Scientist: The target is a Rap1a immunity protein domain-containing protein from Rhizobium: MFSKFIGNLIAVTLCAAPMMAQDLKSRSTYDDTPIVCAAYFRMLVRAYEDDGDQLGAKQYMERFNRSYTQGQANITSVGGTEEEAHKVTQRFIDIISEMAEKRQEPALKSLVAMCNRQFP

The starting nanobody, numbered sequentially along its chain, is: QVQLQESGGGLVQAGGSLRLSCAASGSSISIYRMGWYRQAPGKQRELVAVIGNVRIKYADSVKGRFTISRDNAKNTVYLQMDSLRPEDTAVYYCNAELFAFGSLQYWGQGTQVTVSS

Backbone model:
Amino acid sequence: MFSKFIGNLIAVTLCAAPMMAQDLKSRSTYDDTPIVCAAYFRMLVRAYEDDGDQLGAKQYMERFNRSYTQGQANITSVGGTEEEAHKVTQRFIDIISEMAEKRQEPALKSLVAMCNRQFP
Amino acid sequence: QVQLQESGGGLVQAGGSLRLSCAASGSSISIYRMGWYRQAPGKQRELVAVIGNVRIKYADSVKGRFTISRDNAKNTVYLQMDSLRPEDTAVYYCNAELFAFGSLQYWGQGTQVTVSS
């Protein structure tokens, strides 16, 4: 009686928890390279808009759109949502900003080179 | 990483002109906000001019006398300095600030400008 009752309570609790599916989405079970690059390109769009460089902003917006479309598809392929793709993109924007503030130049250089190679 | 090399400094009489150049290598300057800073002996480094792809800003002390420009095809930034004064005497440094990552900056080694009375 104890093991069956405890087992059913545990299974019902785990099965009824939508955050288990979101926990799977938050894990590296998908290729996150496209969404990382989307975060980088979104930051460049904003910087070039702030400079008044509309041509530069447009070029990076086109690269953002290609990378985000693939990144979102990768997230949804493992049960993620569009809202989760937005949140993950913002999280990587924050991570990349912190790398810059901490002067992690080799890591930033590698990220920029990867994104330029994958999304020309 | 971008590497910056300044040139064009020297000795000039007050009222004269100089043109500084900053040649960049290792990366295209099109992804940087470029600038010139200067440091006189015993003073802190101060902004002279900064140029994005579109926006330009000058220090009040040089506005109307100095002109910053960039040539992305030659990977080079220039500072045309006209109506030079003895107070402009300083080491002039080229600076590159990566767009979107304003805390990442790269510096040249500097070029001396000396303006005699």

Colleague: The structures are modelled, so every effect on binding is a prediction rather than a measurement.

Scientist: Is binding better after Arg33Lys/Phe101Val, or not?

Colleague: Not. It's predicted to be worse. Binder Arg33, in CDR1, only grazes target Asp51, but Phe101, in CDR3, lies against target Tyr40, Met43, Ile96 and Ala100. The variant has no reliable placement on the target. Valine may be too small for that hydrophobic patch, though the paired swaps can't be separated.

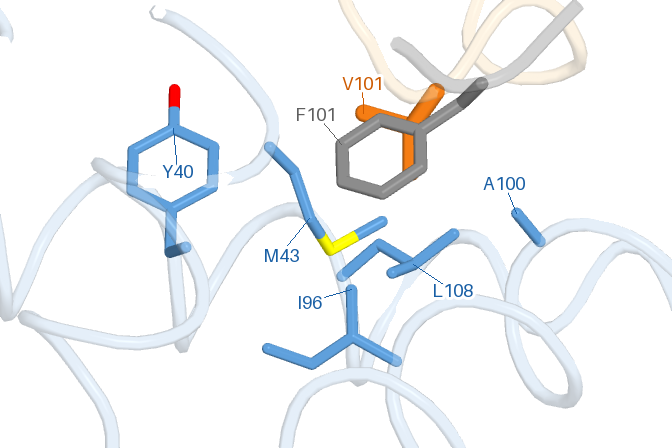
Phe101Val beside target Tyr40, Met43, Ile96 and Ala100, with the old side chain gray, the new one orange and target residues blue. Each close-up shows one of several predicted models, with close polar atoms joined by dashes; the discussion ignores those that don't recur across predictions.

Scientist: Does Ser103Thr/Leu104Ile, in CDR3, improve recognition of the target?

Colleague: No, predicted recognition worsens. Binder Ser103 hydrogen-bonds to the backbone of target Ala100 and Glu101, and through its own backbone to target Arg103. Binder Leu104 rests on target Ala100, Arg103 and Glu105. Both replacements branch close to the backbone, which might crowd this stretch, but the variant's position is too uncertain to tell.

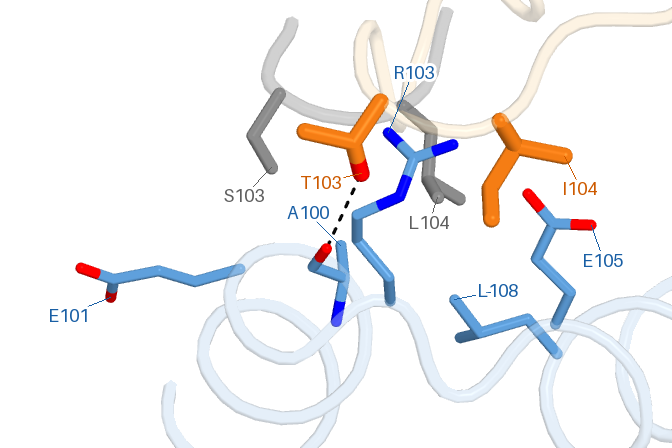
Ser103Thr/Leu104Ile near target Ala100, Glu101, Arg103 and Glu105.

Scientist: Say whether Asn53Ser/Leu104Pro raises binding.

Colleague: It doesn't; it lowers predicted binding, and no clear arrangement emerges. Binder Asn53, in CDR2, hydrogen-bonds to target Asp53 and, through its backbone, to target Asp51. Serine has less reach, while proline at binder position 104 restricts the backbone and removes leucine's projecting side chain. Either could be responsible.

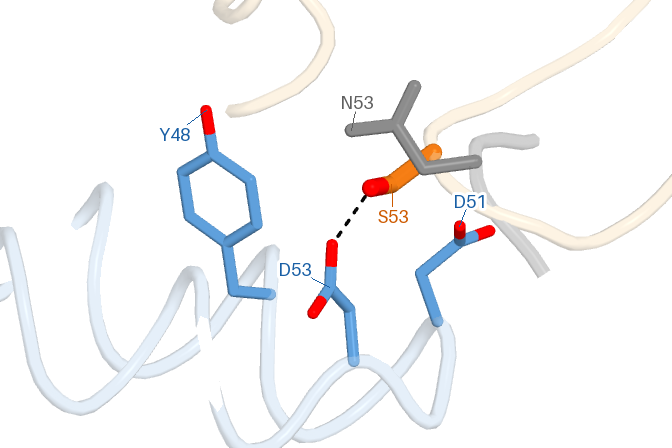
Asn53Ser near target Tyr48, Asp51 and Asp53.

Scientist: Would ordering Arg55Lys/Ala100Pro give me a better binder than I have now?

Colleague: Yes, a better binder by prediction, and it becomes the best design so far. In CDR3, Ala100 touches target Leu44, whereas Pro100 also reaches target Met43. Its ring may add hydrophobic contact while stiffening the loop. In CDR2, Arg55 hydrogen-bonds to target Asp50's backbone and leans on target Asp51; Lys55 lies against target Asp53 instead.

The whole nanobody shifts, too. Its Asn53 loses its contacts, while its Ser27 and Ile31 meet target Lys109 and its Tyr32 hydrogen-bonds to target Glu105. Neither swap can take sole credit.

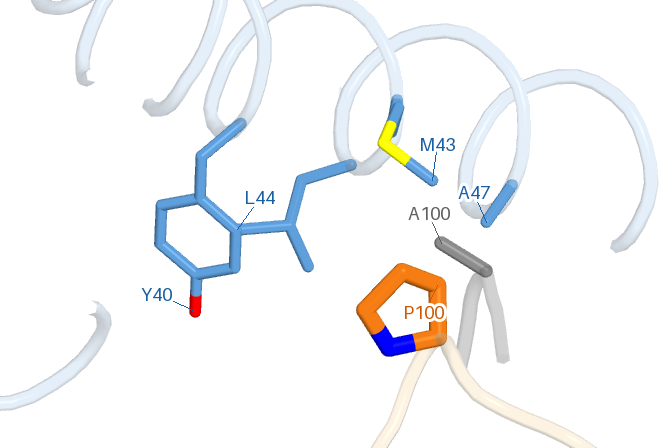
Ala100Pro beside target Tyr40, Met43, Leu44 and Ala47.

Scientist: Suppose Lys55Leu/Pro100Ile were introduced into that design. What would happen to its binding?

Colleague: It would probably weaken a great deal. Leucine removes the binder's positive charge beside target Asp53. Isoleucine keeps a hydrophobic group for target Met43 and Leu44 but gives up proline's constraint. The variant finds no convincing fit, so hydrophobicity at these two positions seems insufficient.

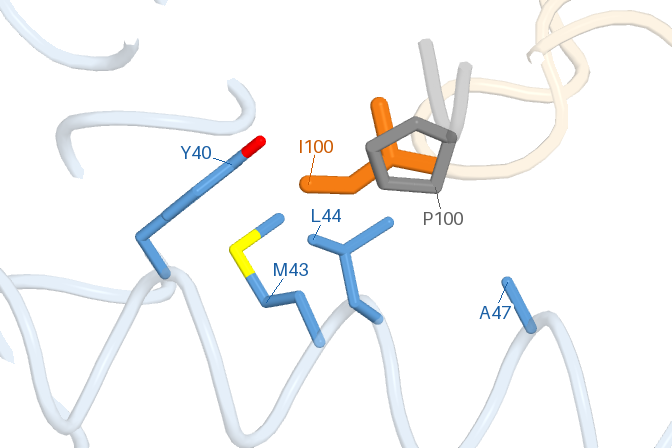
Pro100Ile near target Tyr40, Met43, Leu44 and Ala47.

Scientist: What happens to binding in the Lys55Arg/Leu98Arg variant?

Colleague: It likely goes down sharply, with no dependable binding geometry. Binder Leu98, in CDR3, rests against target Lys109, so arginine could bring like charges together. Restoring binder Arg55 keeps a positive charge for the target's aspartates, but its separate effect is unknown.

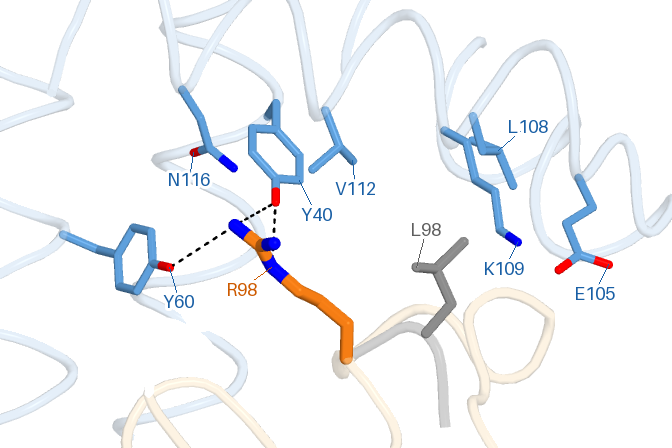
Leu98Arg near target Glu105, Leu108, Lys109 and Val112.

Scientist: Is binding better after Pro100Ala/Leu104Tyr, or not?

Colleague: Not. The prediction is far worse. Alanine removes the binder's proline ring from target Met43 and Leu44, and tyrosine puts a bulky aromatic group where binder Leu104 meets target Arg103. Looser packing or crowding could explain it, but the complex is too poorly defined to say.

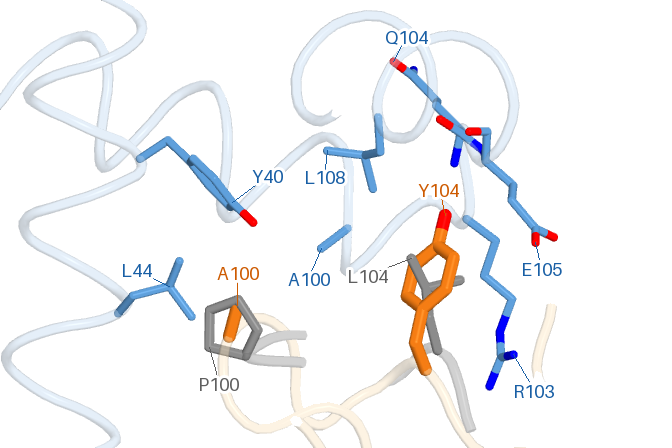
Pro100Ala/Leu104Tyr near target Tyr40, Leu44, Arg103 and Glu105.

Scientist: Does Leu98Met/Phe99Leu give improved recognition?

Colleague: No, modelled recognition worsens greatly. Binder Phe99, in CDR3, covers target Leu44, Ala47 and Tyr48 on a helix, and leucine lacks its broad, flat face. Methionine also puts a more flexible chain where binder Leu98 meets target Lys109. Both swaps look mild, yet the variant has no settled position.

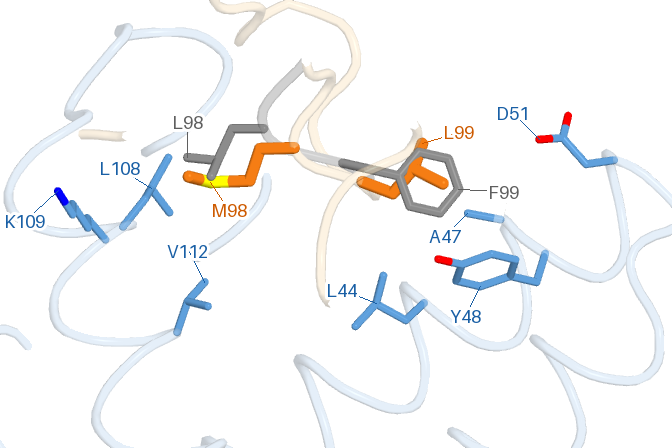
Leu98Met/Phe99Leu near target Leu44, Ala47, Tyr48 and Lys109.

Scientist: Say whether Lys57Asn/Tyr106Trp raises binding.

Colleague: It doesn't; the predictions have it falling. Binder Lys57, in CDR2, just brushes target Asp51, while Tyr106, in CDR3, both lies against and hydrogen-bonds to target Glu105. The swaps remove a positive charge and replace the phenol with a larger ring system. Either may matter, and the new contacts can't be read with confidence.

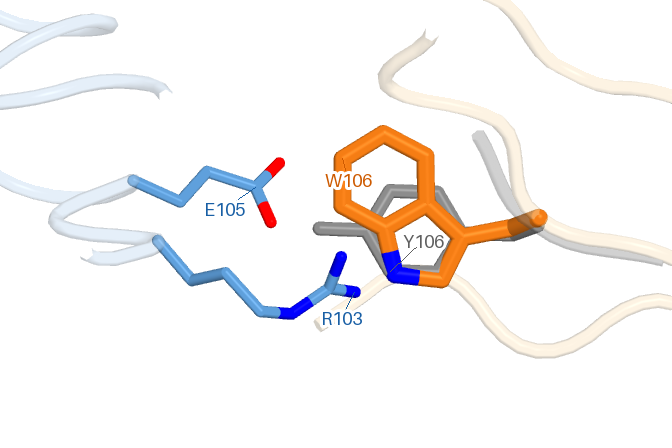
Tyr106Trp near target Arg103 and Glu105, with the variant laid onto the earlier design's pose.

Scientist: Would ordering Leu98Met/Leu104Val give me a better binder?

Colleague: No, a much worse one is expected, again without a trustworthy placement. Valine shortens the binder side chain that meets target Arg103. Methionine, replacing the leucine beside target Lys109, has now appeared in two much weaker variants, though never alone.

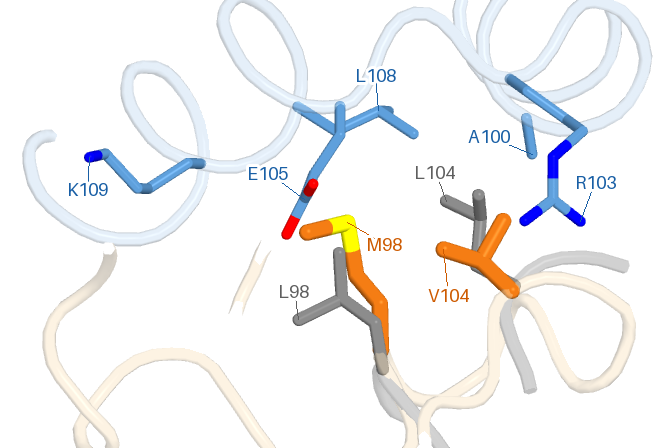
Leu98Met/Leu104Val near target Arg103, Glu105, Leu108 and Lys109.

Scientist: Suppose Ile31Ser/Leu98Pro were introduced. What would happen to binding?

Colleague: It would likely improve, making this the best design so far. Binder Ile31, in CDR1, and Leu98 both touch target Lys109, and neither replacement keeps a steady contact. The binder also loses the hydrogen bonds from Ser27 and Tyr32, and Arg33's salt bridge to target Asp51.

In exchange, binder Asn53 regains its hydrogen bonds to target Asp51 and Asp53, and binder Val54's backbone bonds to Asp51. Releasing target Lys109, perhaps helped by proline reshaping CDR3, may let CDR2 settle onto the aspartates.

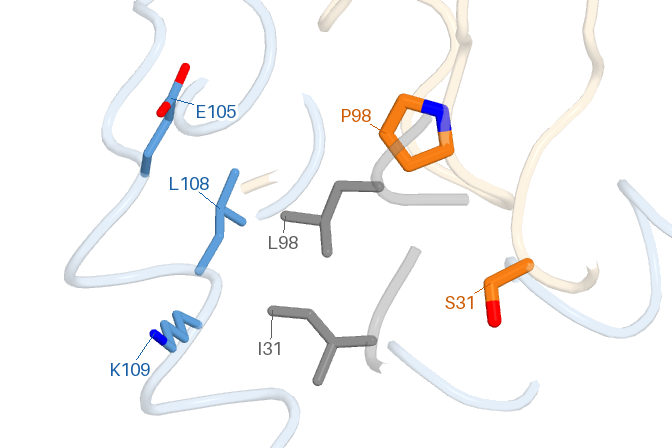
Ile31Ser/Leu98Pro near target Glu105, Leu108 and Lys109.

Scientist: What happens to binding when Arg33Ala/Tyr106Val is added to that?

Colleague: It likely goes down. Binder Arg33 skims target Ala47 and Asp51, and binder Tyr106 rests on target Glu105; neither smaller replacement holds a contact. Binder Ser103 gains a hydrogen bond to target Ala100's backbone, but binder Phe101 loses touch with target Val112. These peripheral side chains may help seat the central loop.

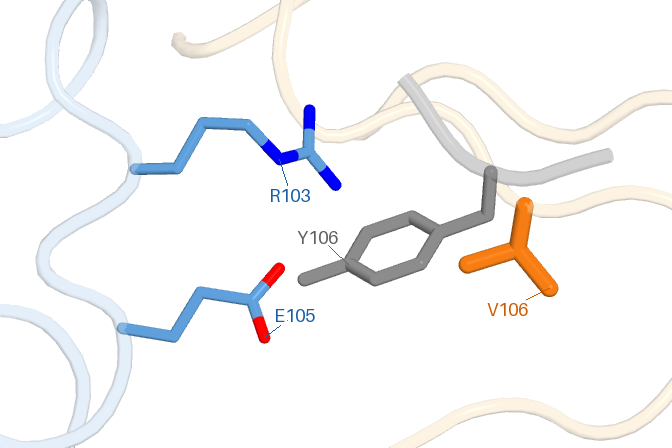
Tyr106Val near target Arg103 and Glu105.

Scientist: Is binding better after Phe101Leu/Tyr106Phe, or not?

Colleague: Not. It's computed to be far worse, with no well-defined complex. In the best design so far, Phe101 nestles among target Tyr40, Met43, Ile96, Ala100, Leu108 and Val112. Leucine, like valine earlier, may underfill that pocket. The other swap also removes the binder's tyrosine hydroxyl near target Glu105, so the cause remains uncertain.

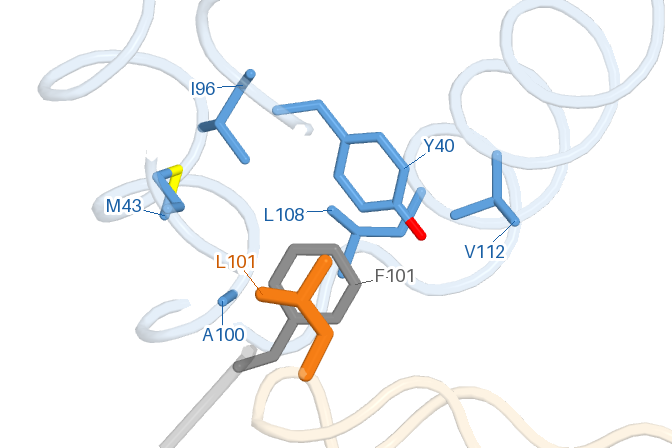
Phe101Leu among target Tyr40, Met43, Ile96, Ala100, Leu108 and Val112.

Scientist: Does Asn53Arg/Ser103Arg improve recognition?

Colleague: No, predicted recognition drops steeply. Binder Asn53 hydrogen-bonds to target Asp51 and Asp53, and binder Ser103 to target Glu101's backbone. Arginines would complement those acidic residues in charge, but the variant takes up no credible position. Their length may not suit sites held by short polar side chains.

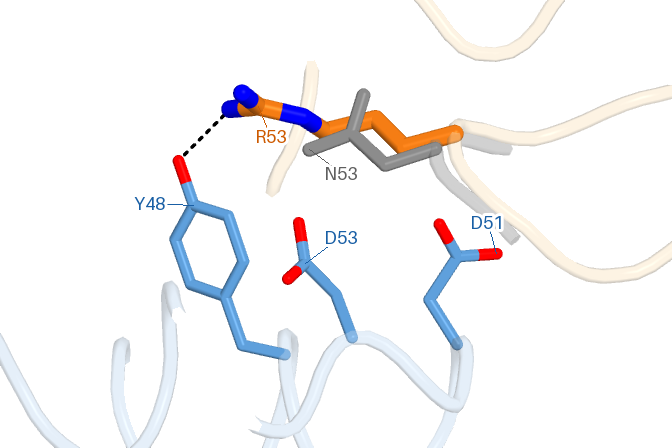
Asn53Arg near target Tyr48, Asp51 and Asp53.

Scientist: Say whether Ser28Asp/Glu97Arg raises binding.

Colleague: It does in the predictions, and it becomes the best design so far. Neither binder position, 28 in CDR1 or 97 in CDR3, contacts the target steadily before or after, and binder Ser103 loses its hydrogen bond to target Glu101's backbone. The contacts don't explain the gain. Loop shape or longer-range charge effects are only possibilities.

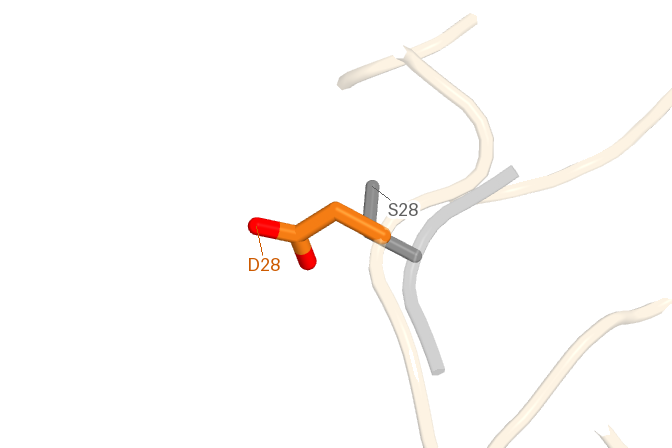
Ser28Asp, with no target residue close enough to be drawn.

Scientist: Would ordering Asn53Tyr/Pro100Tyr on top of that give me a better binder?

Colleague: No, the expectation is a far worse binder, whose placement is unresolved. Tyrosine replaces both the binder's compact amide beside target Asp51 and Asp53 and its proline, now against target Tyr40, Met43 and Leu44. Either site may lack room for so large a ring.

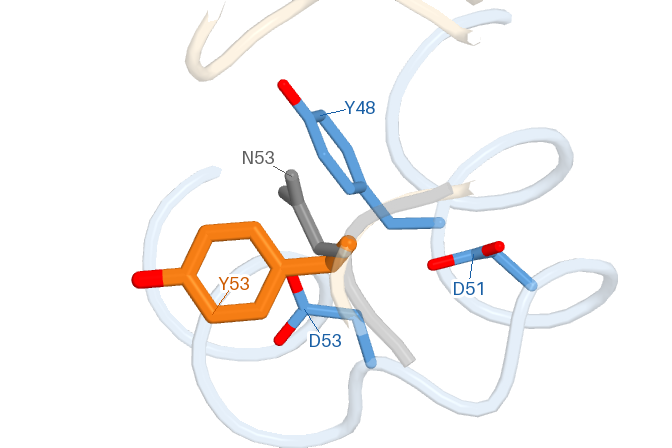
Asn53Tyr near target Tyr48, Asp51 and Asp53, with the variant laid onto the earlier design's pose.

Scientist: Suppose Lys55Tyr/Pro100Trp were introduced. What would happen to binding?

Colleague: It would probably weaken severely. Binder Lys55 now hydrogen-bonds to target Asp50's backbone, and its own backbone bonds to target Asp51. Tyrosine removes its charge, while tryptophan is much bulkier than the proline against target Tyr40, Met43 and Leu44. Either could unseat the binder, though there is no reliable structure to show how.

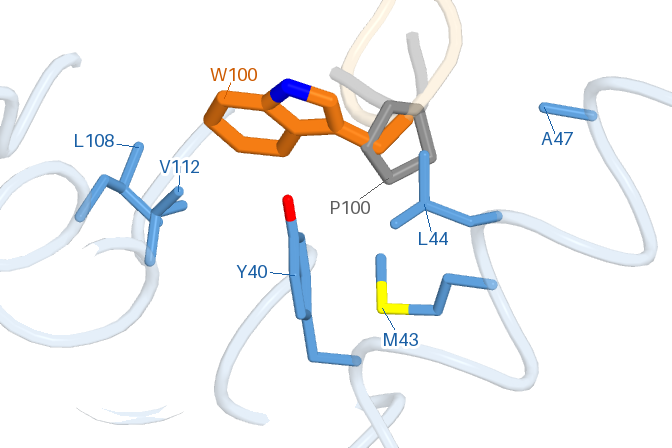
Pro100Trp near target Tyr40, Met43, Leu44 and Ala47, with the variant laid onto the earlier design's pose.

Scientist: Which design is best overall?

Colleague: The one carrying Ser28Asp/Ile31Ser/Arg55Lys/Glu97Arg/Leu98Pro/Ala100Pro. It is predicted to bind far better than the start, with a confidently modelled interface. Its sequence is: QVQLQESGGGLVQAGGSLRLSCAASGSDISSYRMGWYRQAPGKQRELVAVIGNVKIKYADSVKGRFTISRDNAKNTVYLQMDSLRPEDTAVYYCNARPFPFGSLQYWGQGTQVTVSS

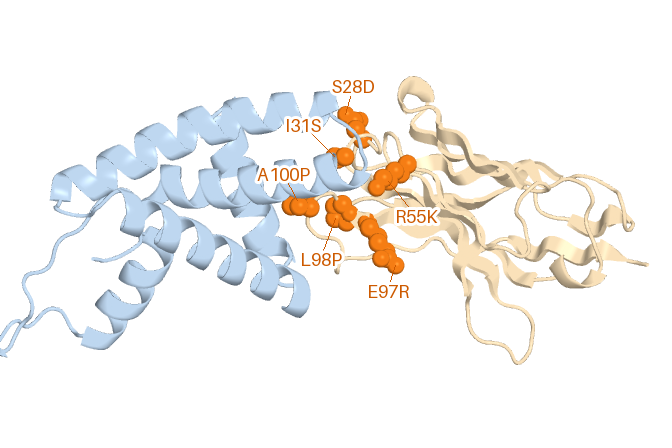
The final complex, with the target pale blue, the binder pale orange and side chains that differ from the start as orange spheres.

Scientist: So what does this target want from a binder?

Colleague: The predictions favor a hydrophobic CDR3 core. Binder Phe99 covers target Ala47, Tyr48 and Asp51, a compact Pro100 meets target Tyr40, Met43 and Leu44, and Phe101 fills the pocket of target Tyr40, Ile96, Ala100, Leu108 and Val112. At the edge, they favor the binder's small Ser103 against target Glu101, its Leu104 against target Arg103 and Glu105, and its Tyr106 against target Glu105.

They also favor CDR2 hydrogen-bonding to the target's acidic stretch from Asp50 to Asp53, using the amide of Asn53, the backbone of Val54 and a positively charged Lys55. Contact with target Lys109 appears dispensable.

They disfavor shrinking the binder's aromatic side chains, putting bulky ones at its positions 53, 100 and 103, replacing its Leu104, or removing the charge at its position 55. Because every variant pairs two swaps, these preferences for individual positions remain inferences.